Mutating a nanobody against a LysM domain-containing protein

The target is a LysM domain-containing protein from Streptosporangiaceae: MRTRKWALPAATMLTTALLAGFAPAAYAVPDGCTTSVNGSTAESRCTGGTGQHQVAITVLHVNPSVGYVYNIGPWVSPGQVSSASIPPGTIISIRVNKR

The starting nanobody, numbered sequentially rather than by an antibody scheme, is: QVQLVESGGGMVQPGGSLRLSCAASGFTLSKYLTAWVRRAPGKGPEWVSTIDPDDSDTYYADSVKGRFTISRDNAKNTLYLQMNSLKPEDTALYYCARLEEPPGSEFFVPKIYWGQGTQVTVSS

Predicted starting complex, target first:
């Protein structure tokens, strides 16, 4: 009886490894993610998944001495909006970080 | 050495379509964040679209959503921009870019590699 305490998942060493190797549910992340610009603000929205998302922006600053700038919004759950101000300059990329 | 070469530009009438290509060499395209940026005559650069490494999530400027599609062919190490329903305001020099992944620091200064660009002209 006691020698199987960790066999629950039973099959476990075998089945756990298969399940872990088959489904990455242990680090499920947001999905269905999009970005938008609302005025001088960039936003990310994700429709599903679990975990958190944040908007991430790369800008070439108007001041050449500054160069490229990376700005991020807060980490939020799917269904919530992550937003960040867009630094003055040219947007090079807007995307969504996920964890 | 990192190199990006755009092609597929040309002249097209309003409502037409073009597909731009960006052939990458010196790195594996799917491992990096990549983007299309355009520069219209007399205007500053404008971000068009971004594709994430690995999972291939895509993002679009509001001005091109529903008309443009970014994609990547990993076997050919080539980035694409399918442009449909083209308008005169889409006339620009189109660049592909490779962006350096940020190290998680707020003081990160991104390094960006650019191609030479390919011209798209939409006119009647």
């Amino acid at each position: 009886m006691r020698t199987r305490k960790w066999a629950l998942p039973a099959a476990t060493m075998l089945t756990t490894a298969l399940l872990a190797g088959f489904a990455p549910a242990a680090y499920a992340v947001p999905d269905g993610c999009t970005t938008s610009v609302n005025g001088s603000t960039a936003e990310s929205r994700c429709t599903g998944g679990t975990g958190q998302h944040q908007v991430a922006i790369t800008v070439l600053h108007v001041n050449p001495s500054v160069g490229y700038v990376y700005n991020i919004g807060p980490w939020v759950s799917p269904g919530q909006v992550s937003s960040a101000s867009i630094p003055p300059g040219t947007i090079i990329s807007i995307r969504v970080n996920k964890r | 050495q990192v190199q990006l070469v755009e092609s597929g530009g040309g002249m097209v009438q309003p409502g037409g379509s073009l597909r731009l290509s960006c052939a990458a060499s010196g790195f594996t395209l799917s491992k990096y964040l990549t983007a299309w940026v355009r520069r219209a005559p007399g205007k500053g650069p404008e971000w068009v679209s971004t594709i994430d490494p690995d999972d291939s999530d895509t993002y679009y400027a509001d001005s091109v959503k529903g008309r443009f599609t970014i994609s990547r062919d990993n076997a050919k190490n080539t980035l694409y921009l399918q442009m449909n329903s083209l308008k005169p305001e889409d006339t620009a020099l189109y660049y592909c870019a490779r962006l350096e992944e940020p190290p998680g620091s707020e003081f990160f200064v991104p390094k960006i590699y650019w191609g030479q660009g390919t011209q798209v002209t939409v006119s009647s």

Every structure and every effect on binding described here is a computational estimate, not a measurement.

What does Pro110Met do to the starting design, our first incumbent? Pro110, in the binder's CDR3 loop, rests against target Thr58, Tyr68 and Val69. Predicted affinity decreases sharply, and the mutant cannot be placed reliably on the target. Proline's compact ring restrains the backbone, so a long, flexible methionine may cost the loop the shape that fits these target strands.

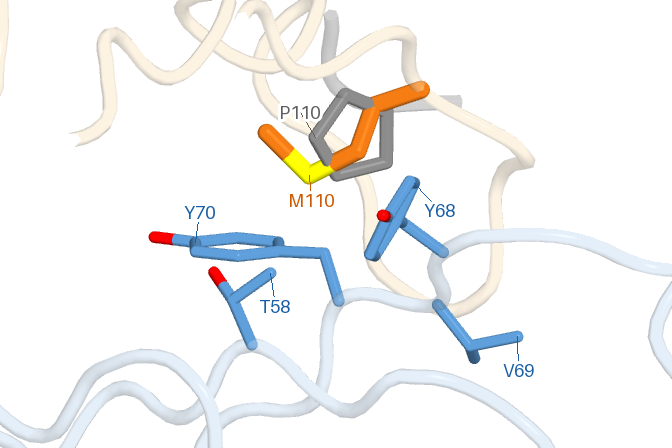
Pro110Met beside target Thr58, Tyr68, Val69 and Tyr70, with the old side chain gray, the new one orange and target residues blue. Only one of the repeated predictions is pictured each time, with dashes for its possible hydrogen bonds; the discussion ignores those that don't recur across predictions.

How does Thr50Val fare in CDR2, where the binder's threonine hydrogen-bonds to target Ser93? The mutant is expected to be a much weaker binder, and its binding position is uncertain. Valine has nearly the same shape but carries a methyl in place of the hydroxyl, which suggests that the hydrogen bond is what matters.

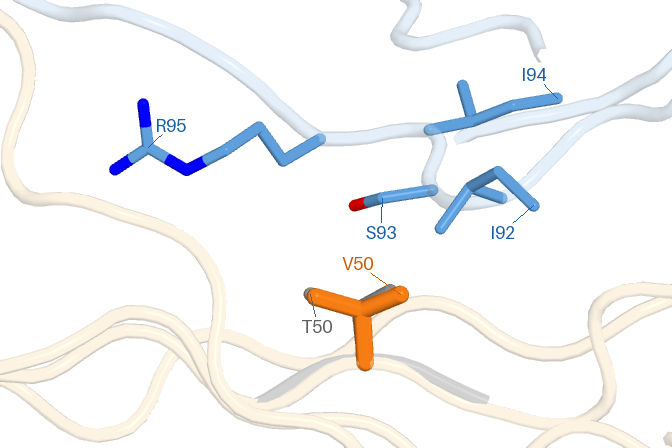
Thr50Val overlaid on the incumbent's pose, near target Ile92, Ser93, Ile94 and Arg95.

What follows from Tyr59Met, at a CDR2 tyrosine lying against target Thr35, Arg95 and Val96? The mutation is computed to be highly unfavorable, and no dependable complex emerges. Methionine is hydrophobic, but it probably cannot replace a broad, rigid ring that spans residues from different target strands.

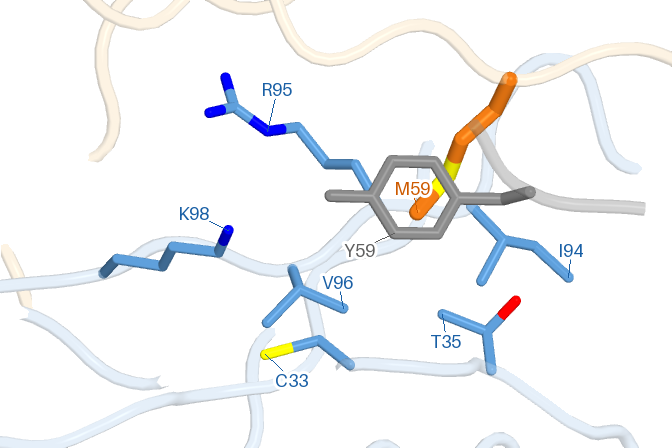
Tyr59Met among target residues including Thr35, Arg95 and Val96.

What about Pro110Ile, which puts a branched side chain where the CDR3 proline meets target Thr58, Tyr68 and Val69? The predicted effect is strongly negative. The model is too uncertain to show new contacts, but as with methionine, hydrophobicity alone seems no substitute for the proline ring.

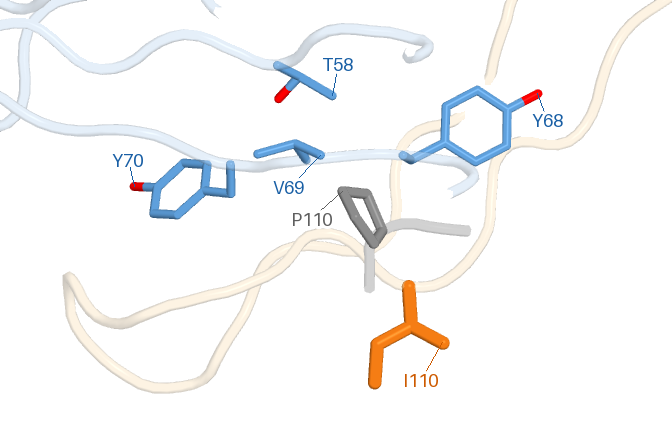
Pro110Ile next to target Thr58, Tyr68, Val69 and Tyr70.

How does Pro53Gln/Pro102Leu compare? In the binder, Pro53 of CDR2 only grazes target Arg95, while Pro102 of CDR3 leans on target Tyr70. This mutant is a poorer predicted binder, with no well-defined placement. Either mutation could loosen its loop, and their effects cannot be separated.

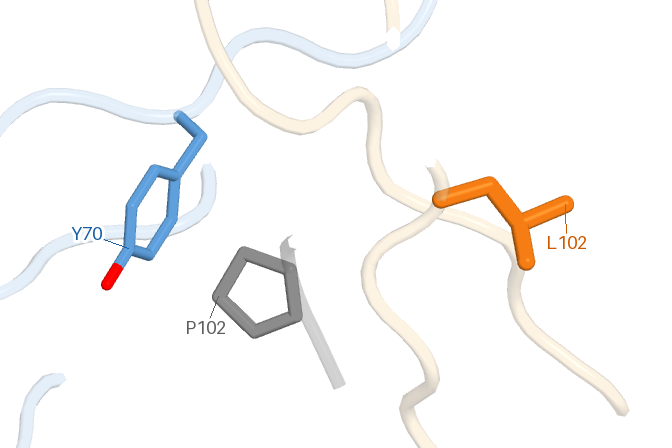
Pro102Leu superimposed on the incumbent's pose, beside target Tyr70.

What happens with Asp57Asn, at a CDR2 aspartate that forms a salt bridge with target Lys98? Predicted affinity decreases greatly, and the nanobody has no trustworthy docked position. Asparagine keeps aspartate's size but is neutral, so the negative charge is probably what this position supplies.

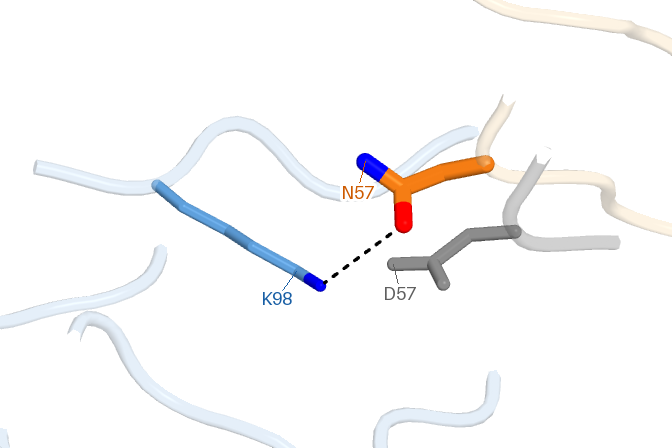
Asp57Asn with target Lys98.

What comes of Glu106Gln/Ile112Val in CDR3? Binder Glu106 has marginal contact with target Tyr70, and binder Ile112 sits against target Tyr68 and Ile92. Predicted affinity increases, and this mutant becomes the incumbent. Gln106 now meets target Ile72, Val112 retains target Tyr68, and the binder's framework Val37 picks up target Ile92. A neutral amide may suit a hydrophobic neighbor, and the smaller valine may let the framework approach, but neither mutation can be credited alone.

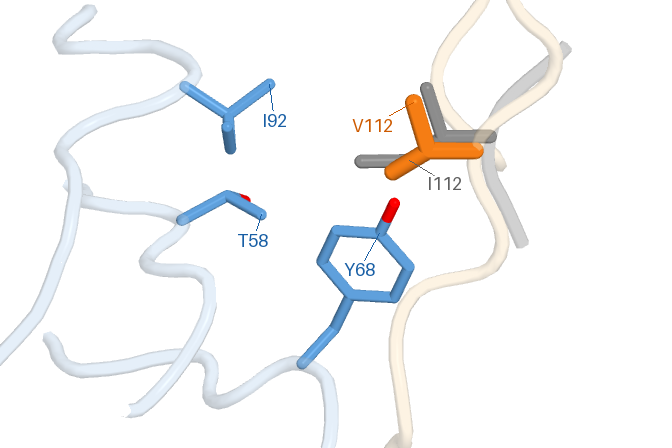
Ile112Val near target Thr58, Tyr68 and Ile92.

How does Pro110Ile behave in this new background, where the proline contacts target Thr58, Tyr68, Val69 and Tyr70? It is again computed to be highly unfavorable. Ile110 keeps target Thr58 and Tyr68 and makes a backbone hydrogen bond with the latter, but loses Val69 and Tyr70. Binder Gln106 and Phe107 also gain hydrogen bonds to the target backbone. These additions apparently do not repay the loss of proline's fit and rigidity.

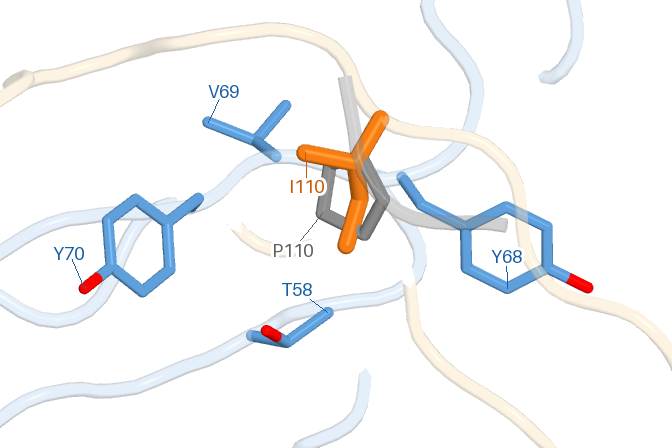
Pro110Ile with target Thr58, Tyr68, Val69 and Tyr70.

And what does Asp57Asn do here, with the binder's aspartate still paired to target Lys98? The mutant is a far poorer predicted binder. Asn57 holds no lasting contact, and the nanobody shifts: its Leu33 leaves target Arg95 for Thr58 and Ser93, while its Val37 and Pro45 lose target Ile92 and Thr90. The salt bridge may therefore help set the orientation of the whole binder.

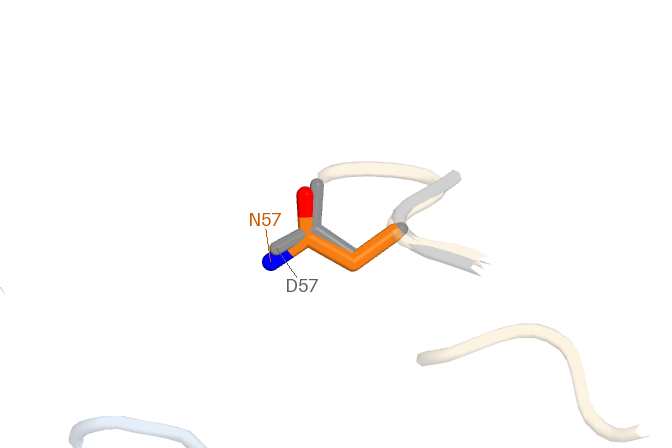
Asp57Asn with the incumbent overlaid on the new pose and no target residue near enough to draw.

What is the effect of Ser56Asp, at a CDR2 serine with no stable partner on the target? The predicted effect is positive, and the mutation joins the incumbent. Asp56 has no stable partner either, although binder Leu99 gains contact with target Ser93. Direct contacts do not explain the result. Extra negative charge between binder Asp55 and Asp57 might strengthen the attraction to target Lys98 from a distance.

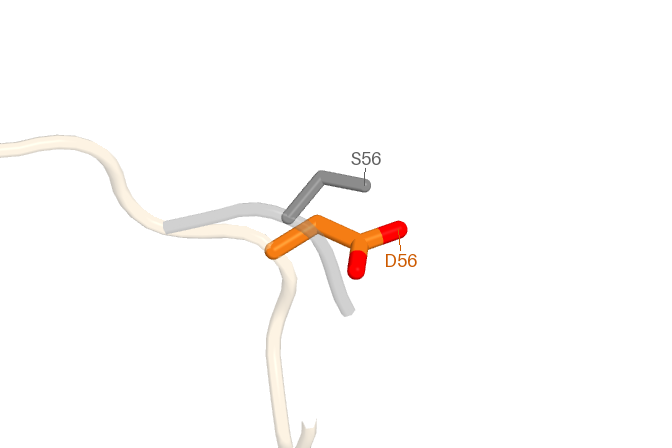
Ser56Asp, with no target residue close enough to show.

How does Leu33Tyr fare in CDR1, where the leucine lies against target Arg95? Predicted affinity decreases steeply. Tyr33 still touches that arginine, but the binder moves. Its Asp52 trades a salt bridge with target Arg95 for one with Lys98, and its Glu101 loses contacts with target Thr58 and Tyr70. The larger ring probably fits only by displacing its surroundings.

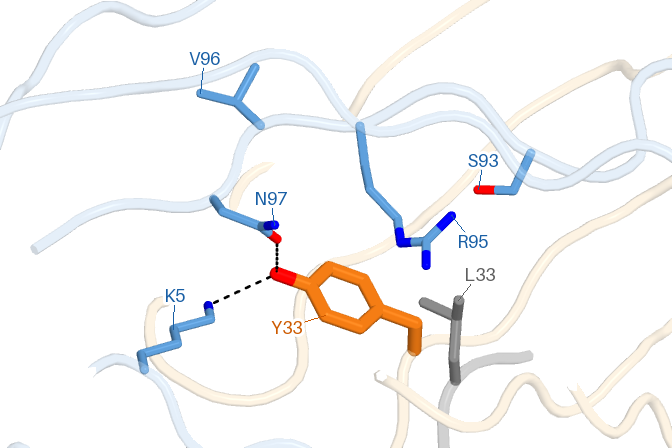
Leu33Tyr among target residues including Ser93, Arg95 and Asn97.

What does Asp55Leu do, given that this CDR2 aspartate also forms a salt bridge with target Lys98? The mutant is expected to be a weaker binder. Leu55 merely brushes target Val29, while binder Tyr59 gains a hydrogen bond to the backbone of target Val96. Neither seems to make up for the lost charge pair.

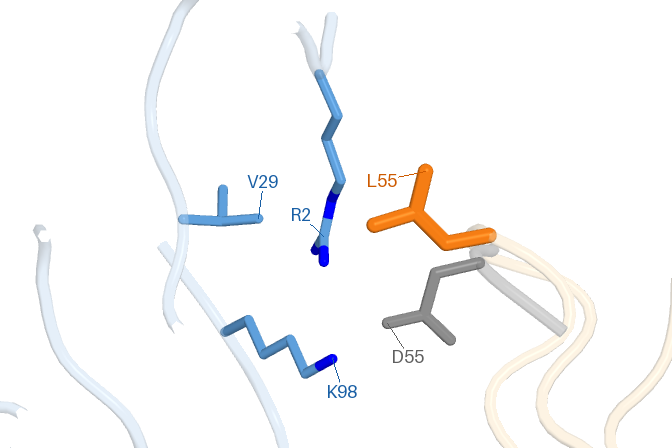
Asp55Leu near target Arg2, Val29 and Lys98.

What happens with Leu99Lys, at a CDR3 leucine nestled against target Thr58, Ile92 and Ser93? The predicted effect is strongly negative, with no credible arrangement of the complex. Lysine would bring a charge onto an uncharged patch close to target Arg95, where shedding its water is likely to be costly.

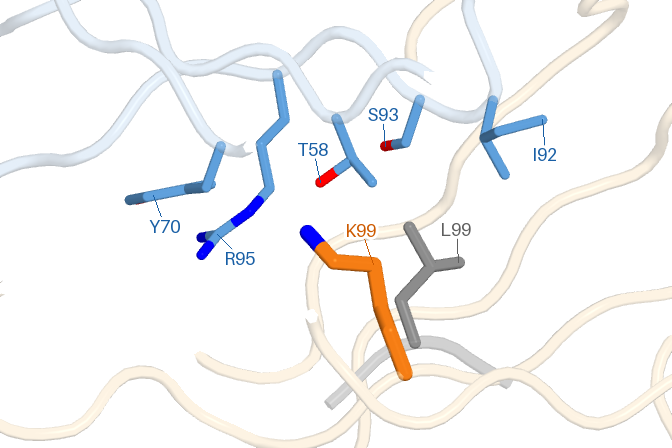
Leu99Lys overlaid on the incumbent's pose, with target Thr58, Tyr70, Ile92, Ser93 and Arg95.

How does Val112Tyr compare, replacing the CDR3 valine that touches target Tyr68? It is a much poorer predicted binder, and its contacts cannot be assigned with confidence. Both isoleucine and valine are accommodated here, so tyrosine may simply be too bulky for the space.

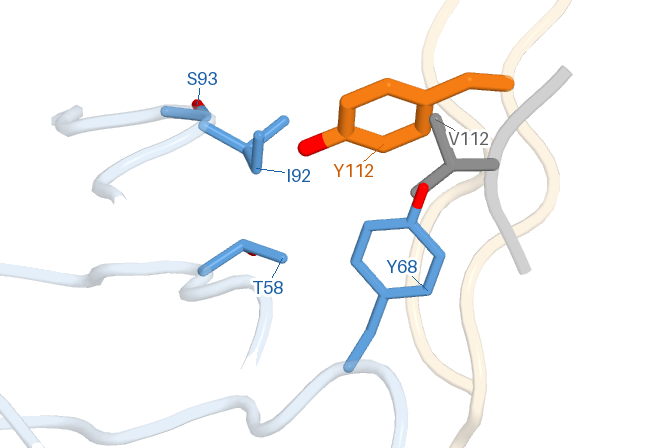
Val112Tyr beside target Thr58, Tyr68, Ile92 and Ser93.

What results from Gly104Thr/Pro110Val in CDR3? Binder Gly104 skims target Tyr70 and Ile72, while Pro110 covers target Thr58, Tyr68, Val69 and Tyr70. The pair is computed to be very unfavorable. Thr104 makes no persistent contact. Val110 touches target Tyr68 and Tyr70 and forms a backbone hydrogen bond with Tyr68, but gives up Thr58 and Val69. Earlier mutants cast suspicion on the loss of proline, though this pair alone cannot settle the cause.

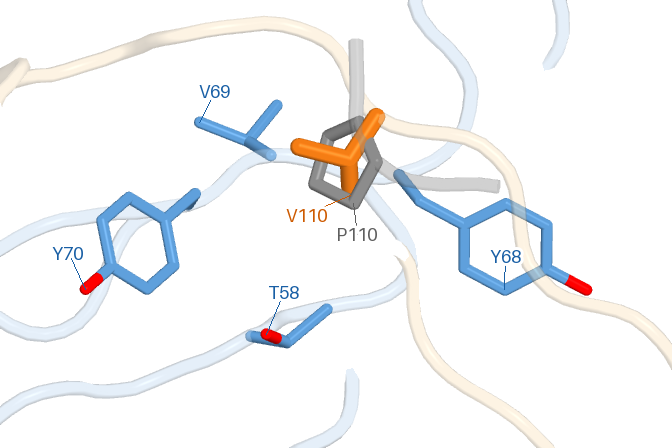
Pro110Val with target Thr58, Tyr68, Val69 and Tyr70.

What does Gly104Thr do alone, at that same glycine on the fringe of target Tyr70 and Ile72? Predicted affinity is essentially unchanged, and the incumbent stays. Thr104 again finds no regular partner. The position appears to tolerate threonine, which points to Pro110Val as the source of the preceding decrease.

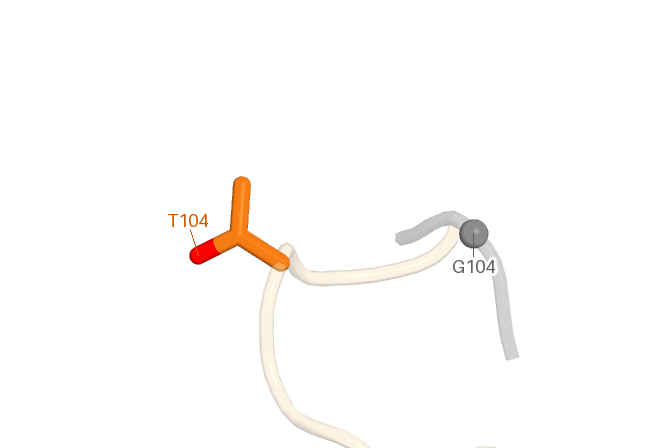
Gly104Thr with the incumbent superimposed on the new pose and no target residue within drawing range.

How does Asp57Asn fare now that binder Asp56 sits beside the aspartate that pairs with target Lys98? Once more the mutant is expected to be a far weaker binder, and its placement is unresolved. A neighboring acid apparently cannot stand in for Asp57, suggesting that the location of the charge matters as well as the loop's total.

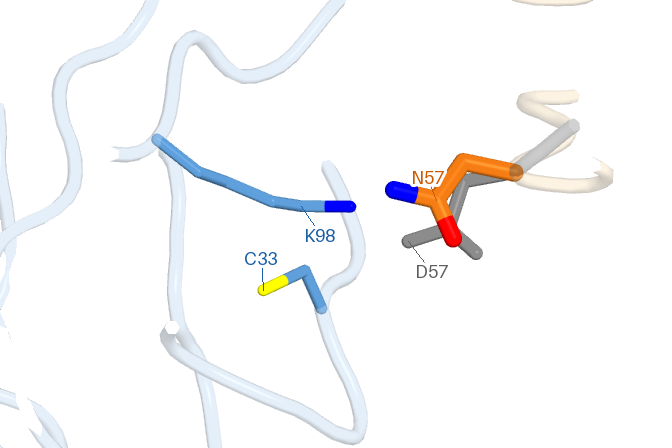
Asp57Asn overlaid on the incumbent's pose, near target Cys33 and Lys98.

What about Phe108Gly, at a CDR3 phenylalanine that touches target Tyr70 in the starting design but has no consistent contact in the incumbent? The mutation is computed to be favorable and is kept. Gly108 has no consistent contact either. Binder Glu101 gains packing against target Arg95 and loses its hydrogen bond to target Thr58, while binder Leu99 releases target Ser93. Glycine may let the loop settle differently, but the contacts give no clear explanation.

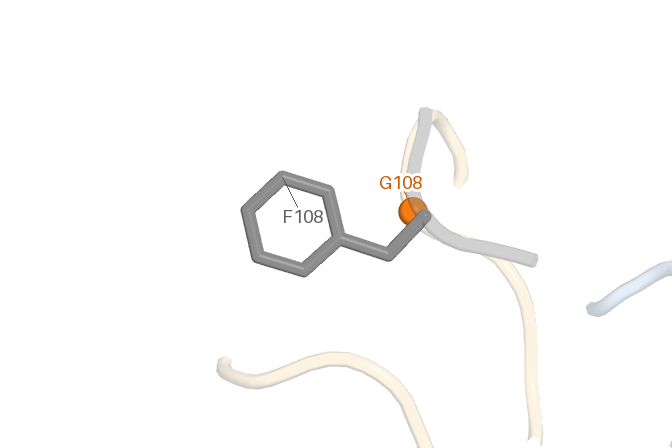
Phe108Gly, with no target residue near enough to appear.

The best design overall carries Ser56Asp/Glu106Gln/Phe108Gly/Ile112Val, has a confidently modelled interface, and is expected to be a much stronger binder than the start: QVQLVESGGGMVQPGGSLRLSCAASGFTLSKYLTAWVRRAPGKGPEWVSTIDPDDDDTYYADSVKGRFTISRDNAKNTLYLQMNSLKPEDTALYYCARLEEPPGSQFGVPKVYWGQGTQVTVSS

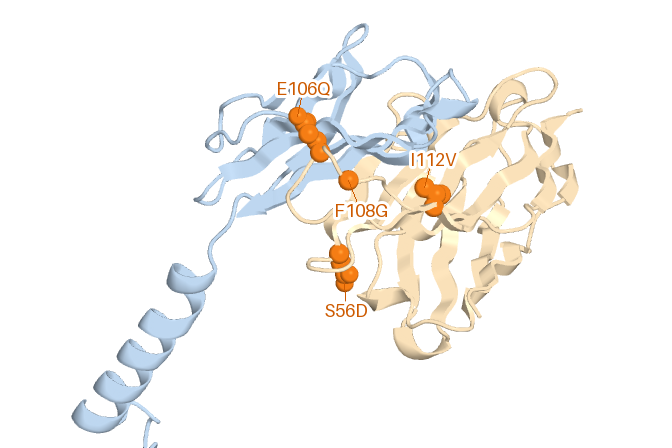
The whole final complex, with the target pale blue, the binder pale orange and side chains that differ from the start as orange spheres.

Against this target, the predictions favor an acidic CDR2 facing target Arg95 and Lys98. Binder Asp52 pairs with the arginine, Asp55 and especially Asp57 matter at the lysine, and a further acid at 56 is welcome. Nearby, the binder does best with a hydroxyl at 50 for target Ser93, tyrosine's ring at 59, and leucine rather than tyrosine at 33.

Along the target strands bearing Thr58, Tyr68, Tyr70 and Ile92, the predictions favor compact, nonpolar CDR3 side chains: proline at 110, leucine at 99 and a small branched residue at 112. Valine there is favored together with glutamine at 106, and glycine is preferred to phenylalanine at 108. Binder framework residues Val37, Pro45, Trp47 and Trp114 complete the modelled packing around target Thr90 to Ile94, although no mutant tests them.

The predictions argue against neutralizing the acids that meet target Lys98, putting a positive charge at binder position 99, adding aromatic bulk at 33 or 112, or replacing Pro110, even when the replacement brings new hydrogen bonds.